# Changes to an antibody Fv against a bacterial STAS domain-containing protein

The target was a bacterial STAS domain-containing protein: MTEMFSVDVQEKDGGVVILRTHGYLNNLLGKEIISICEEKIEAGKTHFLIDFKDTQLVNSLGISILLEVIQKLQMVGGALGSFNLSPMVNKTFIIMGLDQYSNVFTDETEAVKAYLN

The starting Fv, numbered sequentially along each chain, was: VH: QVQLVQSGAEMKKPGSSVKVSCKASGGNFKRLIIDWVRQAPGQGLEWMGGIDLNSGNTKYAEKFQGRLTITADRATNTAYMELSSLRFEDTAIYYCARAIELGGSIIIFDYWGQGTLVTVSS VL: DIVMTQSPLSLPVTPGEPASISCRSNQSLLNSDGLISLNWYLQRPGQSPQVLIYFASRRAPGVPDRFSGSGSGTDFTLKISRVEAEDVGVYYCMQSLQYPPTFGPGTKVDIK

A model of the two together, with the target as the first chain:
């Protein structure tokens, strides 16, 4: 059975974009994330958050895609943040060093507040 | 938006020193690593060393140990390299580049300064 | 130090046609996390290098999809599906698995 994945996109007051991901963050879900980010960046958005509540696993292809998002946002003066990381995803971020190039927040309230002007 | 801007060209005599600056701007750099890469006329690229501006940690290519000093000012996001005891063979374009380091063994130079020509002649 | 070689060192091309550049390392560039520590850079005439490909196959932001990278272990290839005039320059591969990071000698791509 093919594992389903999806992304729910929400724009907050102040222009912050939240991507609520579902399923395994690999190259398939990652392609969807990149596509959405490119569209929103073209529309002038610069600050993005990923909600990992329903994404419990990330593989090496997922890591490469997160780096690509970080770099795309840096080109436009923006930033990537993440919240609701499982212990395993959080450990992966730290071991790979992604937390050195993006922001990791405890929950949505903290994350949104950090990106409000 | 992200820019690395280097100091201007230098004319130097053998035995002297040169100091080149590299200022990173236009980004929110939670971590900032600046490496130095040189290119002699008509030649390829040669990594020299770098500095993590957050920690102050430096790394140097063995070839330059004892002659190269890399420093930084995190408040201004500026890195400096100083190469001493200059020789004719040190004539090159010196580039700074922002390094992304992942997993301890991935380095990506995603932004480069414009280069600084250092000419060593008598 | 990890030795990087490239072939050809000079590659005359005709616009609209494909091009292929080879890079070899003297040891595997696969790291313990399953990522490949191999980058490709382009230095256009009179310009600073710019990253094209990282992780052997991932295009950097803003790089056209006519550029593709492949390979594993010790053998890597950069392909340009349809060469354009702006693709002229010197292409370098670089490993970063071990300090010091080392570059290949470069492949100069030029219009016939």
């Amino acid at each position: 059975m093919t594992e389903m994945f999806s992304v729910d996109v929400q724009e907050k007051d102040g222009g912050v974009v939240i991507l609520r991901t579902h399923g395994y963050l690999n190259n398939l879900l990652g392609k969807e994330i990149i596509s959405i980010c490119e569209e929103k960046i073209e529309a002038g958005k610069t600050h993005f958050l990923i909600d990992f509540k329903d994404t419990q696993l990330v593989n090496s292809l997922g890591i490469s895609i997160l780096l690509e998002v970080i770099q795309k946002l840096q080109m436009v003066g923006g930033a990537l943040g993440s919240f609701n990381l499982s212990p395993m995803v959080n450990k992966t971020f730290i071991i790979m060093g992604l937390d050195q190039y993006s922001n990791v927040f405890t929950d949505e309230t903290e994350a949104v507040k950090a990106y409000l002007n | 938006q992200v820019q690395l801007v280097q100091s201007g060209a230098e004319m130097k005599k053998p035995g002297s020193s040169v100091k080149v600056s590299c200022k990173a701007s236009g980004g929110n750099f939670k971590r900032l690593i600046i490496d130095w890469v040189r290119q002699a006329p008509g030649q390829g690229l040669e990594w020299m060393g770098g500095i993590d501006l957050n920690s102050g940690n430096t790394k140097y290519a063995e070839k330059f140990q004892g002659r190269l000093t890399i420093t930084a000012d995190r408040a201004t996001n500026t890195a400096y390299m100083e190469l001493s005891s200059l020789r004719f063979e040190d004539t090159a374009i010196y580039y700074c580049a922002r390094a992304i380091e992942l997993g301890g063994s991935i380095i990506i130079f995603d932004y480069w300064g414009q280069g600084t020509l250092v000419t060593v002649s008598s | 130090d990890i030795v990087m070689t490239q072939s050809p060192l000079s590659l005359p091309v005709t616009p609209g046609e494909p091009a292929s550049i080879s890079c070899r390392s003297n040891q595997s560039l696969l790291n313990s996390d399953g990522l490949i520590s191999l980058n490709w850079y382009l230095q256009r005439p009179g310009q600073s290098p710019q990253v094209l490909i990282y992780f052997a196959s991932r295009r950097a932001p803003g790089v056209p999809d006519r550029f593709s990278g492949s390979g594993s272990g010790t053998d890597f290839t950069l392909k340009i599906s349809r060469v354009e005039a702006e693709d002229v320059g010197v292409y370098y591969c670089m490993q970063s698995l071990q300090y010091p990071p080392t570059f290949g000698p470069g492949t100069k791509v030029d219009i016939k």

All structures and outcomes described here are a structural model's predictions, plausible but not checked by experiment.

## Round 1: heavy R31N/D110L

Heavy R31 in CDR-H1 lay against target Q100 and Y101, and heavy D110 in CDR-H3 hydrogen-bonded to target Q71. With R31N/D110L, the design ranked far worse than the start, which remained the working design. The binder could not be placed reliably, and neither change could be blamed alone.

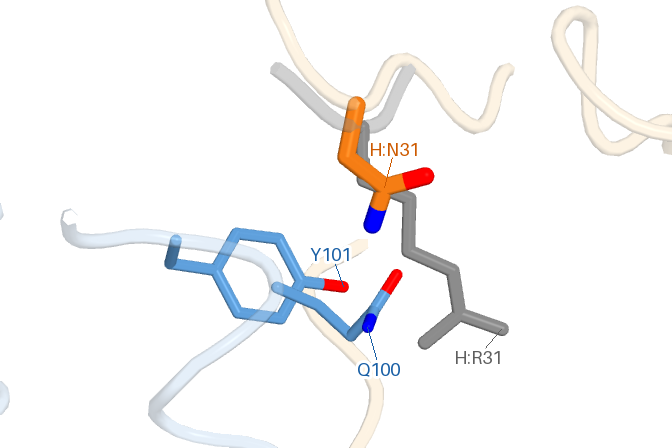
Heavy R31N overlaid on the earlier pose near target Q100 and Y101, with the old side chain gray, the new one orange and target residues blue. Each close-up shows one of several predicted models, with close polar atoms joined by dashes; the text follows the consensus of the predictions, so the two can differ.

## Round 2: light R59Q

Light R59Q removed a positive charge from a CDR-L2 residue that only grazed target E68. The change was predicted to be harmless but was not kept. Glutamine made equally marginal contact, suggesting that this position contributed little.

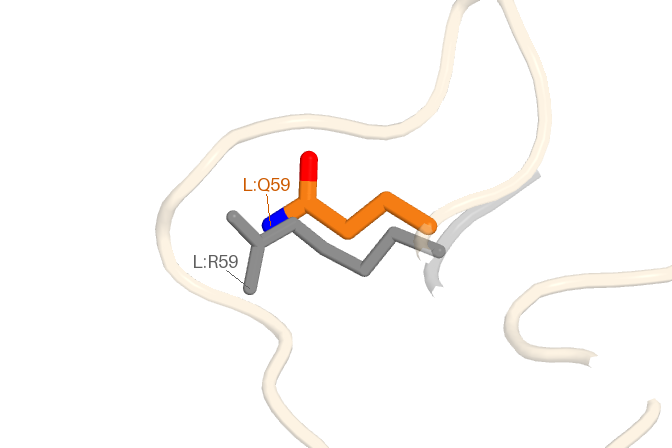
Light R59Q, with no target residue close enough to draw.

## Round 3: heavy G26R/light R58M

Heavy G26R altered a CDR-H1 position without steady target contact, while light R58M replaced a CDR-L2 arginine that hydrogen-bonded to target S64 and formed a salt bridge with E68. Predicted binding was much weaker, and the pair was discarded. No dependable pose emerged. Methionine cannot reproduce those polar bonds, a possible cause, although the added heavy-chain arginine may also have mattered.

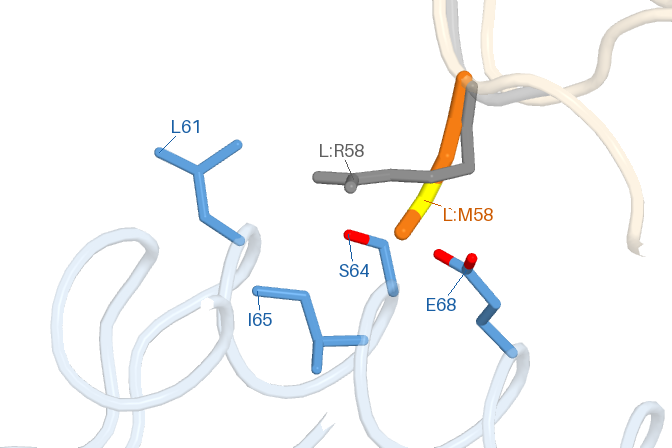
Light R58M overlaid on the earlier pose near target L61, S64, I65 and E68.

## Round 4: heavy R98T/G103N

Heavy R98T/G103N changed CDR-H3, where R98 hydrogen-bonded to target Q74 and G103 bonded backbone to backbone with target M96. The modelled interface deteriorated sharply, so neither change was kept. The binder's placement became uncertain. Threonine was perhaps too short to reach Q74, but its effect was not separated from the asparagine's.

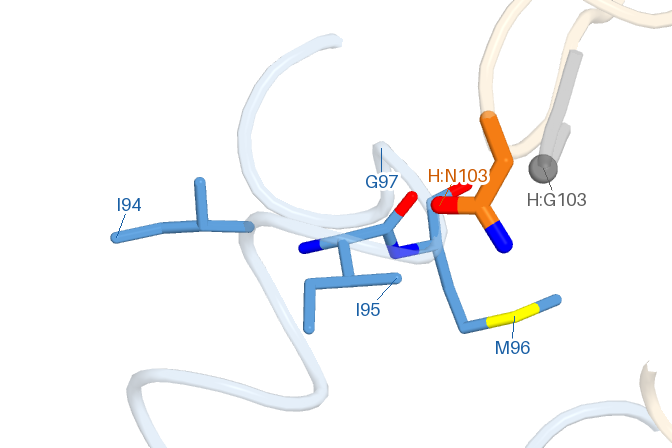
Heavy G103N overlaid on the earlier pose near target I94, I95, M96 and G97.

## Round 5: heavy D110Y

Heavy D110Y put an aromatic ring in place of the aspartate bonded to target Q71. This was predicted to be very harmful and was rejected. No reliable arrangement of the complex was found. Like the leucine in round 1, tyrosine may have been too bulky or nonpolar for the base of CDR-H3.

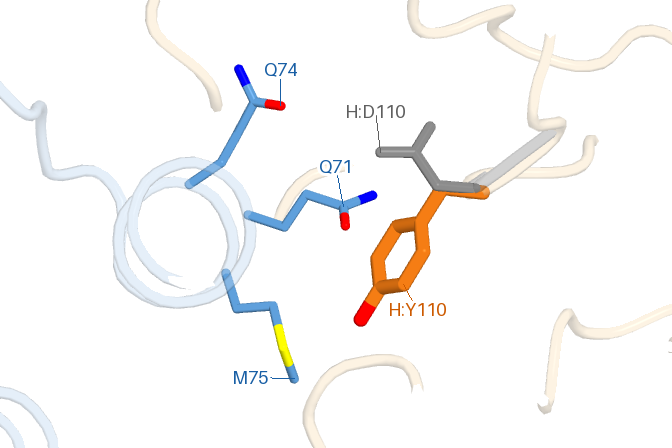
Heavy D110Y overlaid on the earlier pose near target Q71, Q74 and M75.

## Round 6: light L35R

Light L35R introduced a charge into CDR-L1, where leucine rested against target S60. The variant ranked far worse, leaving the working design unchanged. Its pose was unresolved, but a long, charged side chain probably suited the nearby nonpolar target residues I63 and M96 poorly.

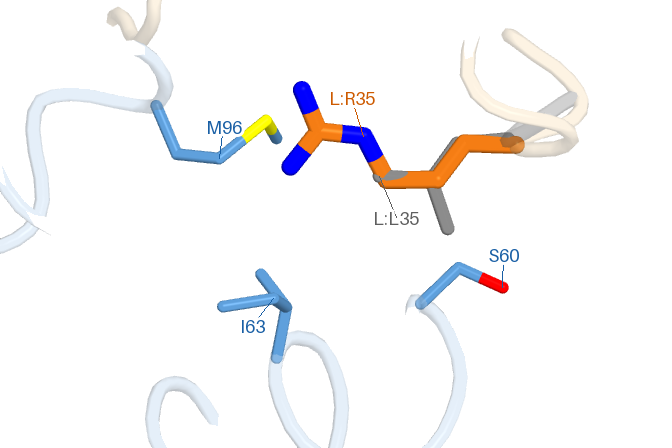
Light L35R overlaid on the earlier pose near target S60, I63 and M96.

## Round 7: light D33L

Light D33L exchanged a CDR-L1 aspartate touching target M96 for leucine. The modelled interaction got stronger, and this variant became the working design. Light L33 contacted both target I95 and M96, and light L35 also reached M96. A hydrocarbon side chain likely matched this greasy patch better than a carboxylate, which is costly to remove from water.

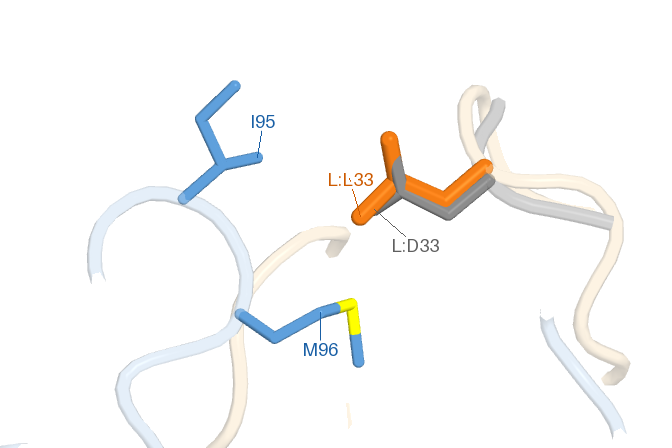
Light D33L beside target I95 and M96.

## Round 8: heavy R31W/G103R

In the working design, heavy R31 touched and hydrogen-bonded to target Q100 and Y101, while heavy G103 bonded to the backbone of target M96. R31W/G103R left predicted binding about the same and was not adopted.

Tryptophan touched only Q100, and arginine preserved the backbone bond. Light L33 and R58 gained hydrogen bonds to target S60 and S64, respectively. These may have offset the lost contacts of heavy L102 with target Y101, heavy D110 with target Q71, and light L33 with target I95.

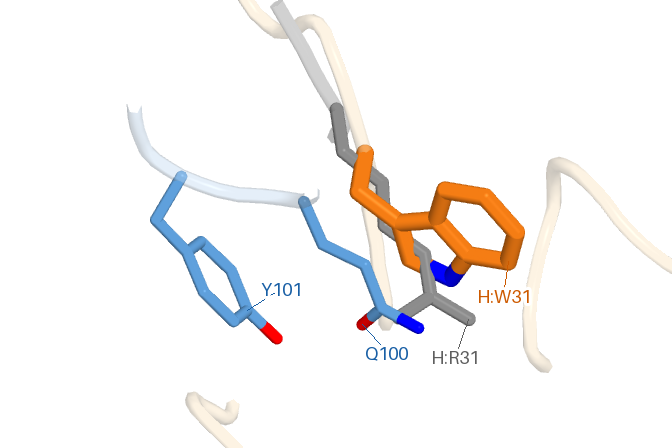
Heavy R31W beside target Q100 and Y101.

## Round 9: light L35G

Light L35G removed the side chain lying against target S60 and M96. Predicted binding became much weaker, so leucine stayed. Glycine scarcely reached S60, and light F55 lost contact with target L67. Together with round 6, this suggested a need for nonpolar bulk here.

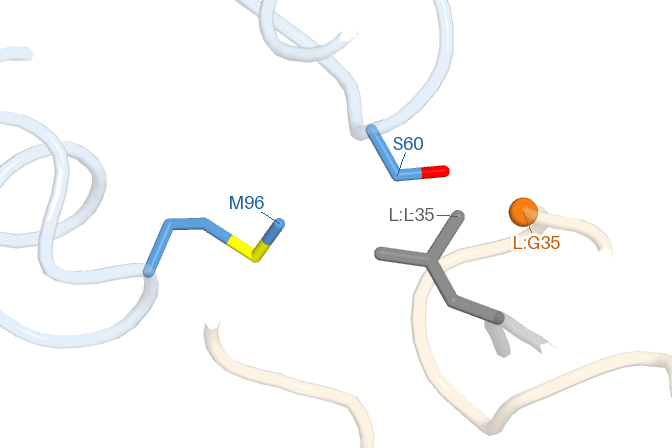
Light L35G beside target S60 and M96.

## Round 10: heavy L102I/light F55L

Heavy L102I reshaped a CDR-H3 residue touching target Y101, and light F55L removed a CDR-L2 ring resting on target S64 and L67. The pair ranked about level with the working design and was not retained.

Heavy I102 contacted L67, whereas light L55 only brushed S64. The light chain also gained contacts with target S60 and I65 and lost others with M96 and L67, so the redistribution may have balanced out.

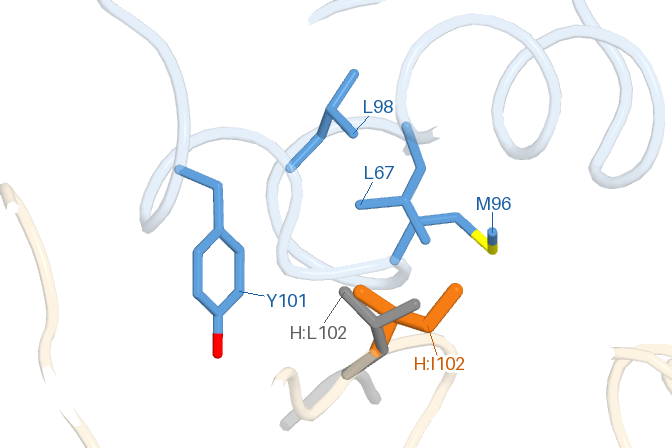
Heavy L102I among target L67, M96, L98 and Y101.

## Round 11: heavy G26H

Heavy G26H added a side chain where glycine just skimmed target Q74 and G77. The modelled interaction was essentially unchanged, and glycine was kept. Histidine found no steady partner, consistent with a position on the fringe of the interface.

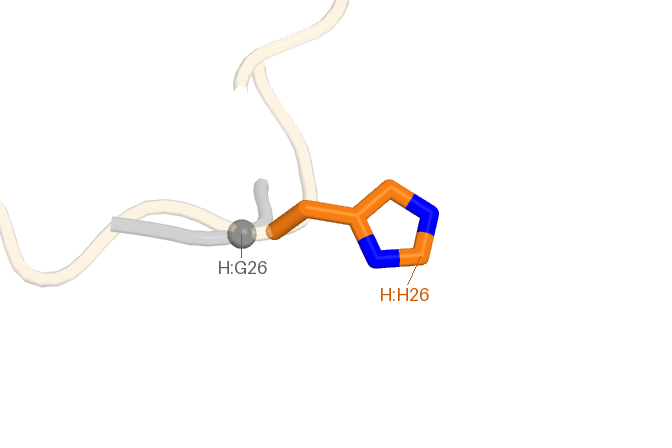
Heavy G26H, with no target residue close enough to draw.

## Round 12: heavy R31K/L102G

Heavy R31K/L102G replaced the arginine bonded to target Q100 and Y101 and the leucine touching Y101. The modelled interface deteriorated severely, and both changes were dropped. There was no trustworthy pose to inspect. Glycine may have cost packing and loosened CDR-H3, while lysine lacks arginine's hydrogen-bonding geometry; either could have contributed.

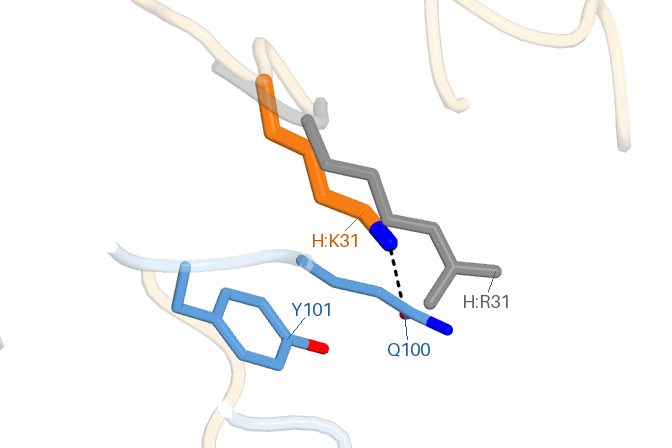
Heavy R31K overlaid on the earlier pose near target Q100 and Y101.

## Round 13: heavy I107V

Heavy I107V shortened a CDR-H3 residue that had no consistent target contact. The change was predicted to be helpful and joined light D33L in the working design.

Valine met target L67, and the backbone of light L33 bonded to target S60. Meanwhile, heavy L102 left target Y101, light L33 left target I95, and heavy D110 lost its bond to target Q71, which was evidently dispensable. The smaller residue may have let the loop settle differently, though the contacts alone did not explain the gain.

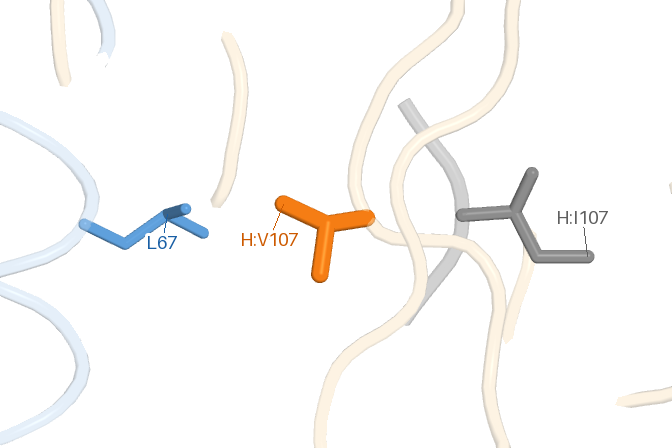
Heavy I107V near target L67, with the old binder overlaid on the new pose.

## Round 14: heavy G103F/light L33Y

Heavy G103F/light L33Y placed aromatic rings near target M96. The glycine had bonded to its backbone, while the leucine had touched it and made a backbone hydrogen bond to target S60. Predicted binding was stronger, and both changes were carried forward.

Both hydrogen bonds survived. Heavy F103 covered target S60, I63 and M96, and light Y33 lay against S60 and M96. Heavy L102 traded target M96 for G97 and Y101, while heavy V107 lost target L67. The rings probably filled out the surface around M96, although their separate contributions were unresolved.

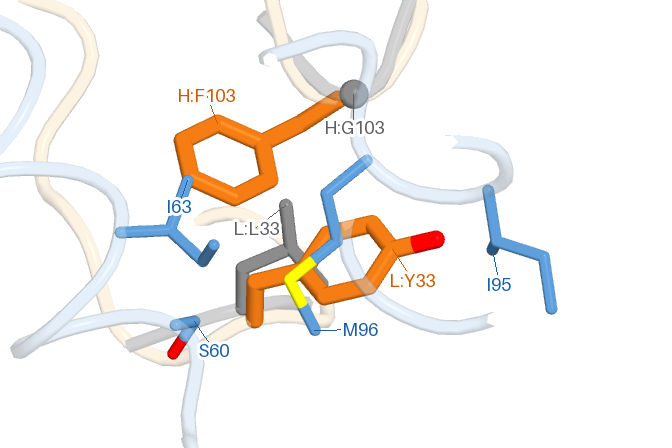
Light L33Y and heavy G103F beside target S60, I63, I95 and M96.

## Round 15: heavy F103Q

Heavy F103Q substituted a polar amide for the ring contacting target S60, I63 and M96. The design ranked far worse, and phenylalanine stayed.

Glutamine kept the backbone bond and packing with M96 but lost S60 and I63. Regained polar links, from heavy R31 to target Q100 and Y101 and from light R58 to target E68, did not compensate. The ring's broader packing therefore appeared important in this design.

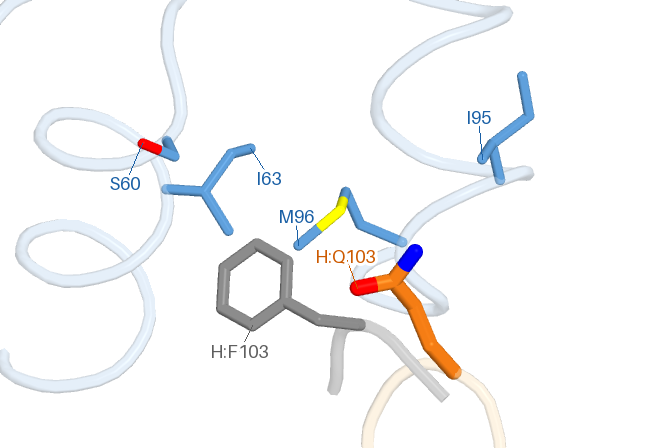
Heavy F103Q beside target S60, I63, I95 and M96.

## Round 16: light F55N

Light F55N placed a small polar residue where phenylalanine touched target S64. Predicted binding hardly moved, and the change was not adopted.

Asparagine hydrogen-bonded to target E68 and Q71, and the pose shifted. Heavy I100, L102 and F103 gained contacts with target Q74, Q71 and L67, respectively, while heavy V2 lost target Q74 and heavy K30 lost target D99 and Q100. One set of contacts seemingly replaced another of similar value.

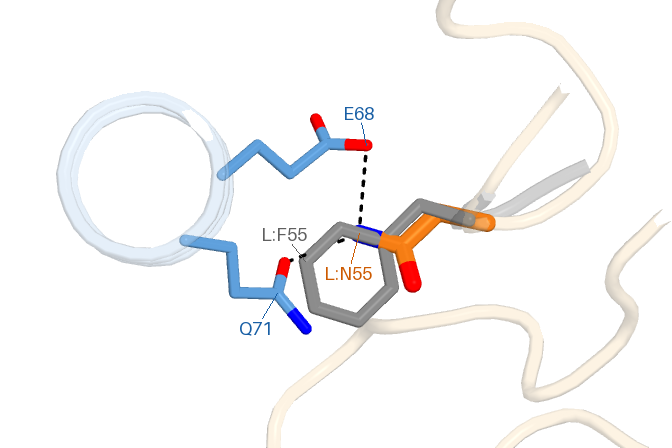
Light F55N near target E68 and Q71, with the old binder overlaid on the new pose.

## Final design: heavy G103F/I107V and light D33Y

The best design came from round 14 and ranked far better than the start, with a confidently modelled interface. Its sequence was: VH: QVQLVQSGAEMKKPGSSVKVSCKASGGNFKRLIIDWVRQAPGQGLEWMGGIDLNSGNTKYAEKFQGRLTITADRATNTAYMELSSLRFEDTAIYYCARAIELFGSIVIFDYWGQGTLVTVSS VL: DIVMTQSPLSLPVTPGEPASISCRSNQSLLNSYGLISLNWYLQRPGQSPQVLIYFASRRAPGVPDRFSGSGSGTDFTLKISRVEAEDVGVYYCMQSLQYPPTFGPGTKVDIK

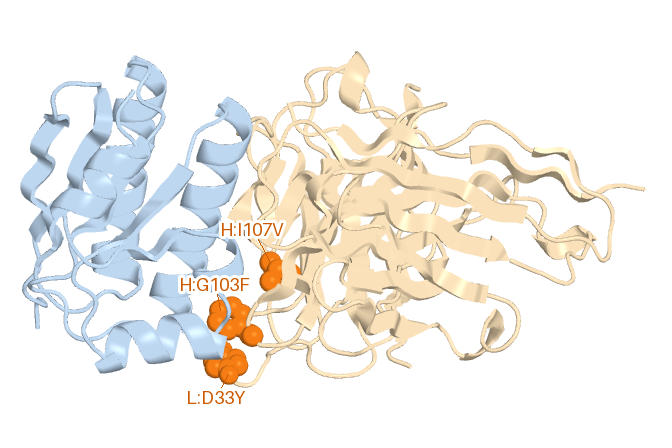
The final complex, with the target pale blue, the binder pale orange and side chains differing from the start as orange spheres.

The predictions favored nonpolar and aromatic coverage of target S60, I63 and M96. Phenylalanine at heavy 103 and tyrosine at light 33 supplied it while keeping their backbone hydrogen bonds. Leucine was preferred at light 35, and valine over isoleucine at heavy 107.

Elsewhere, nonpolar heavy I100 and L102 covered target L67 and Y101, and light P61 met target Q71, K72 and M75. Polar side chains linked heavy K30 to target D99 and S102, heavy R98 to target Q74, light Y54 to target Q71, and light R58 to target S64, though none of these binder residues was tested alone. Heavy 26 and light 55 and 59 tolerated single changes.

The predictions argued against aspartate at light 33, arginine or glycine at light 35, glutamine in place of heavy F103, and tyrosine at heavy 110. Paired changes also suggested caution about removing light R58, heavy R98 or the side chain of heavy L102.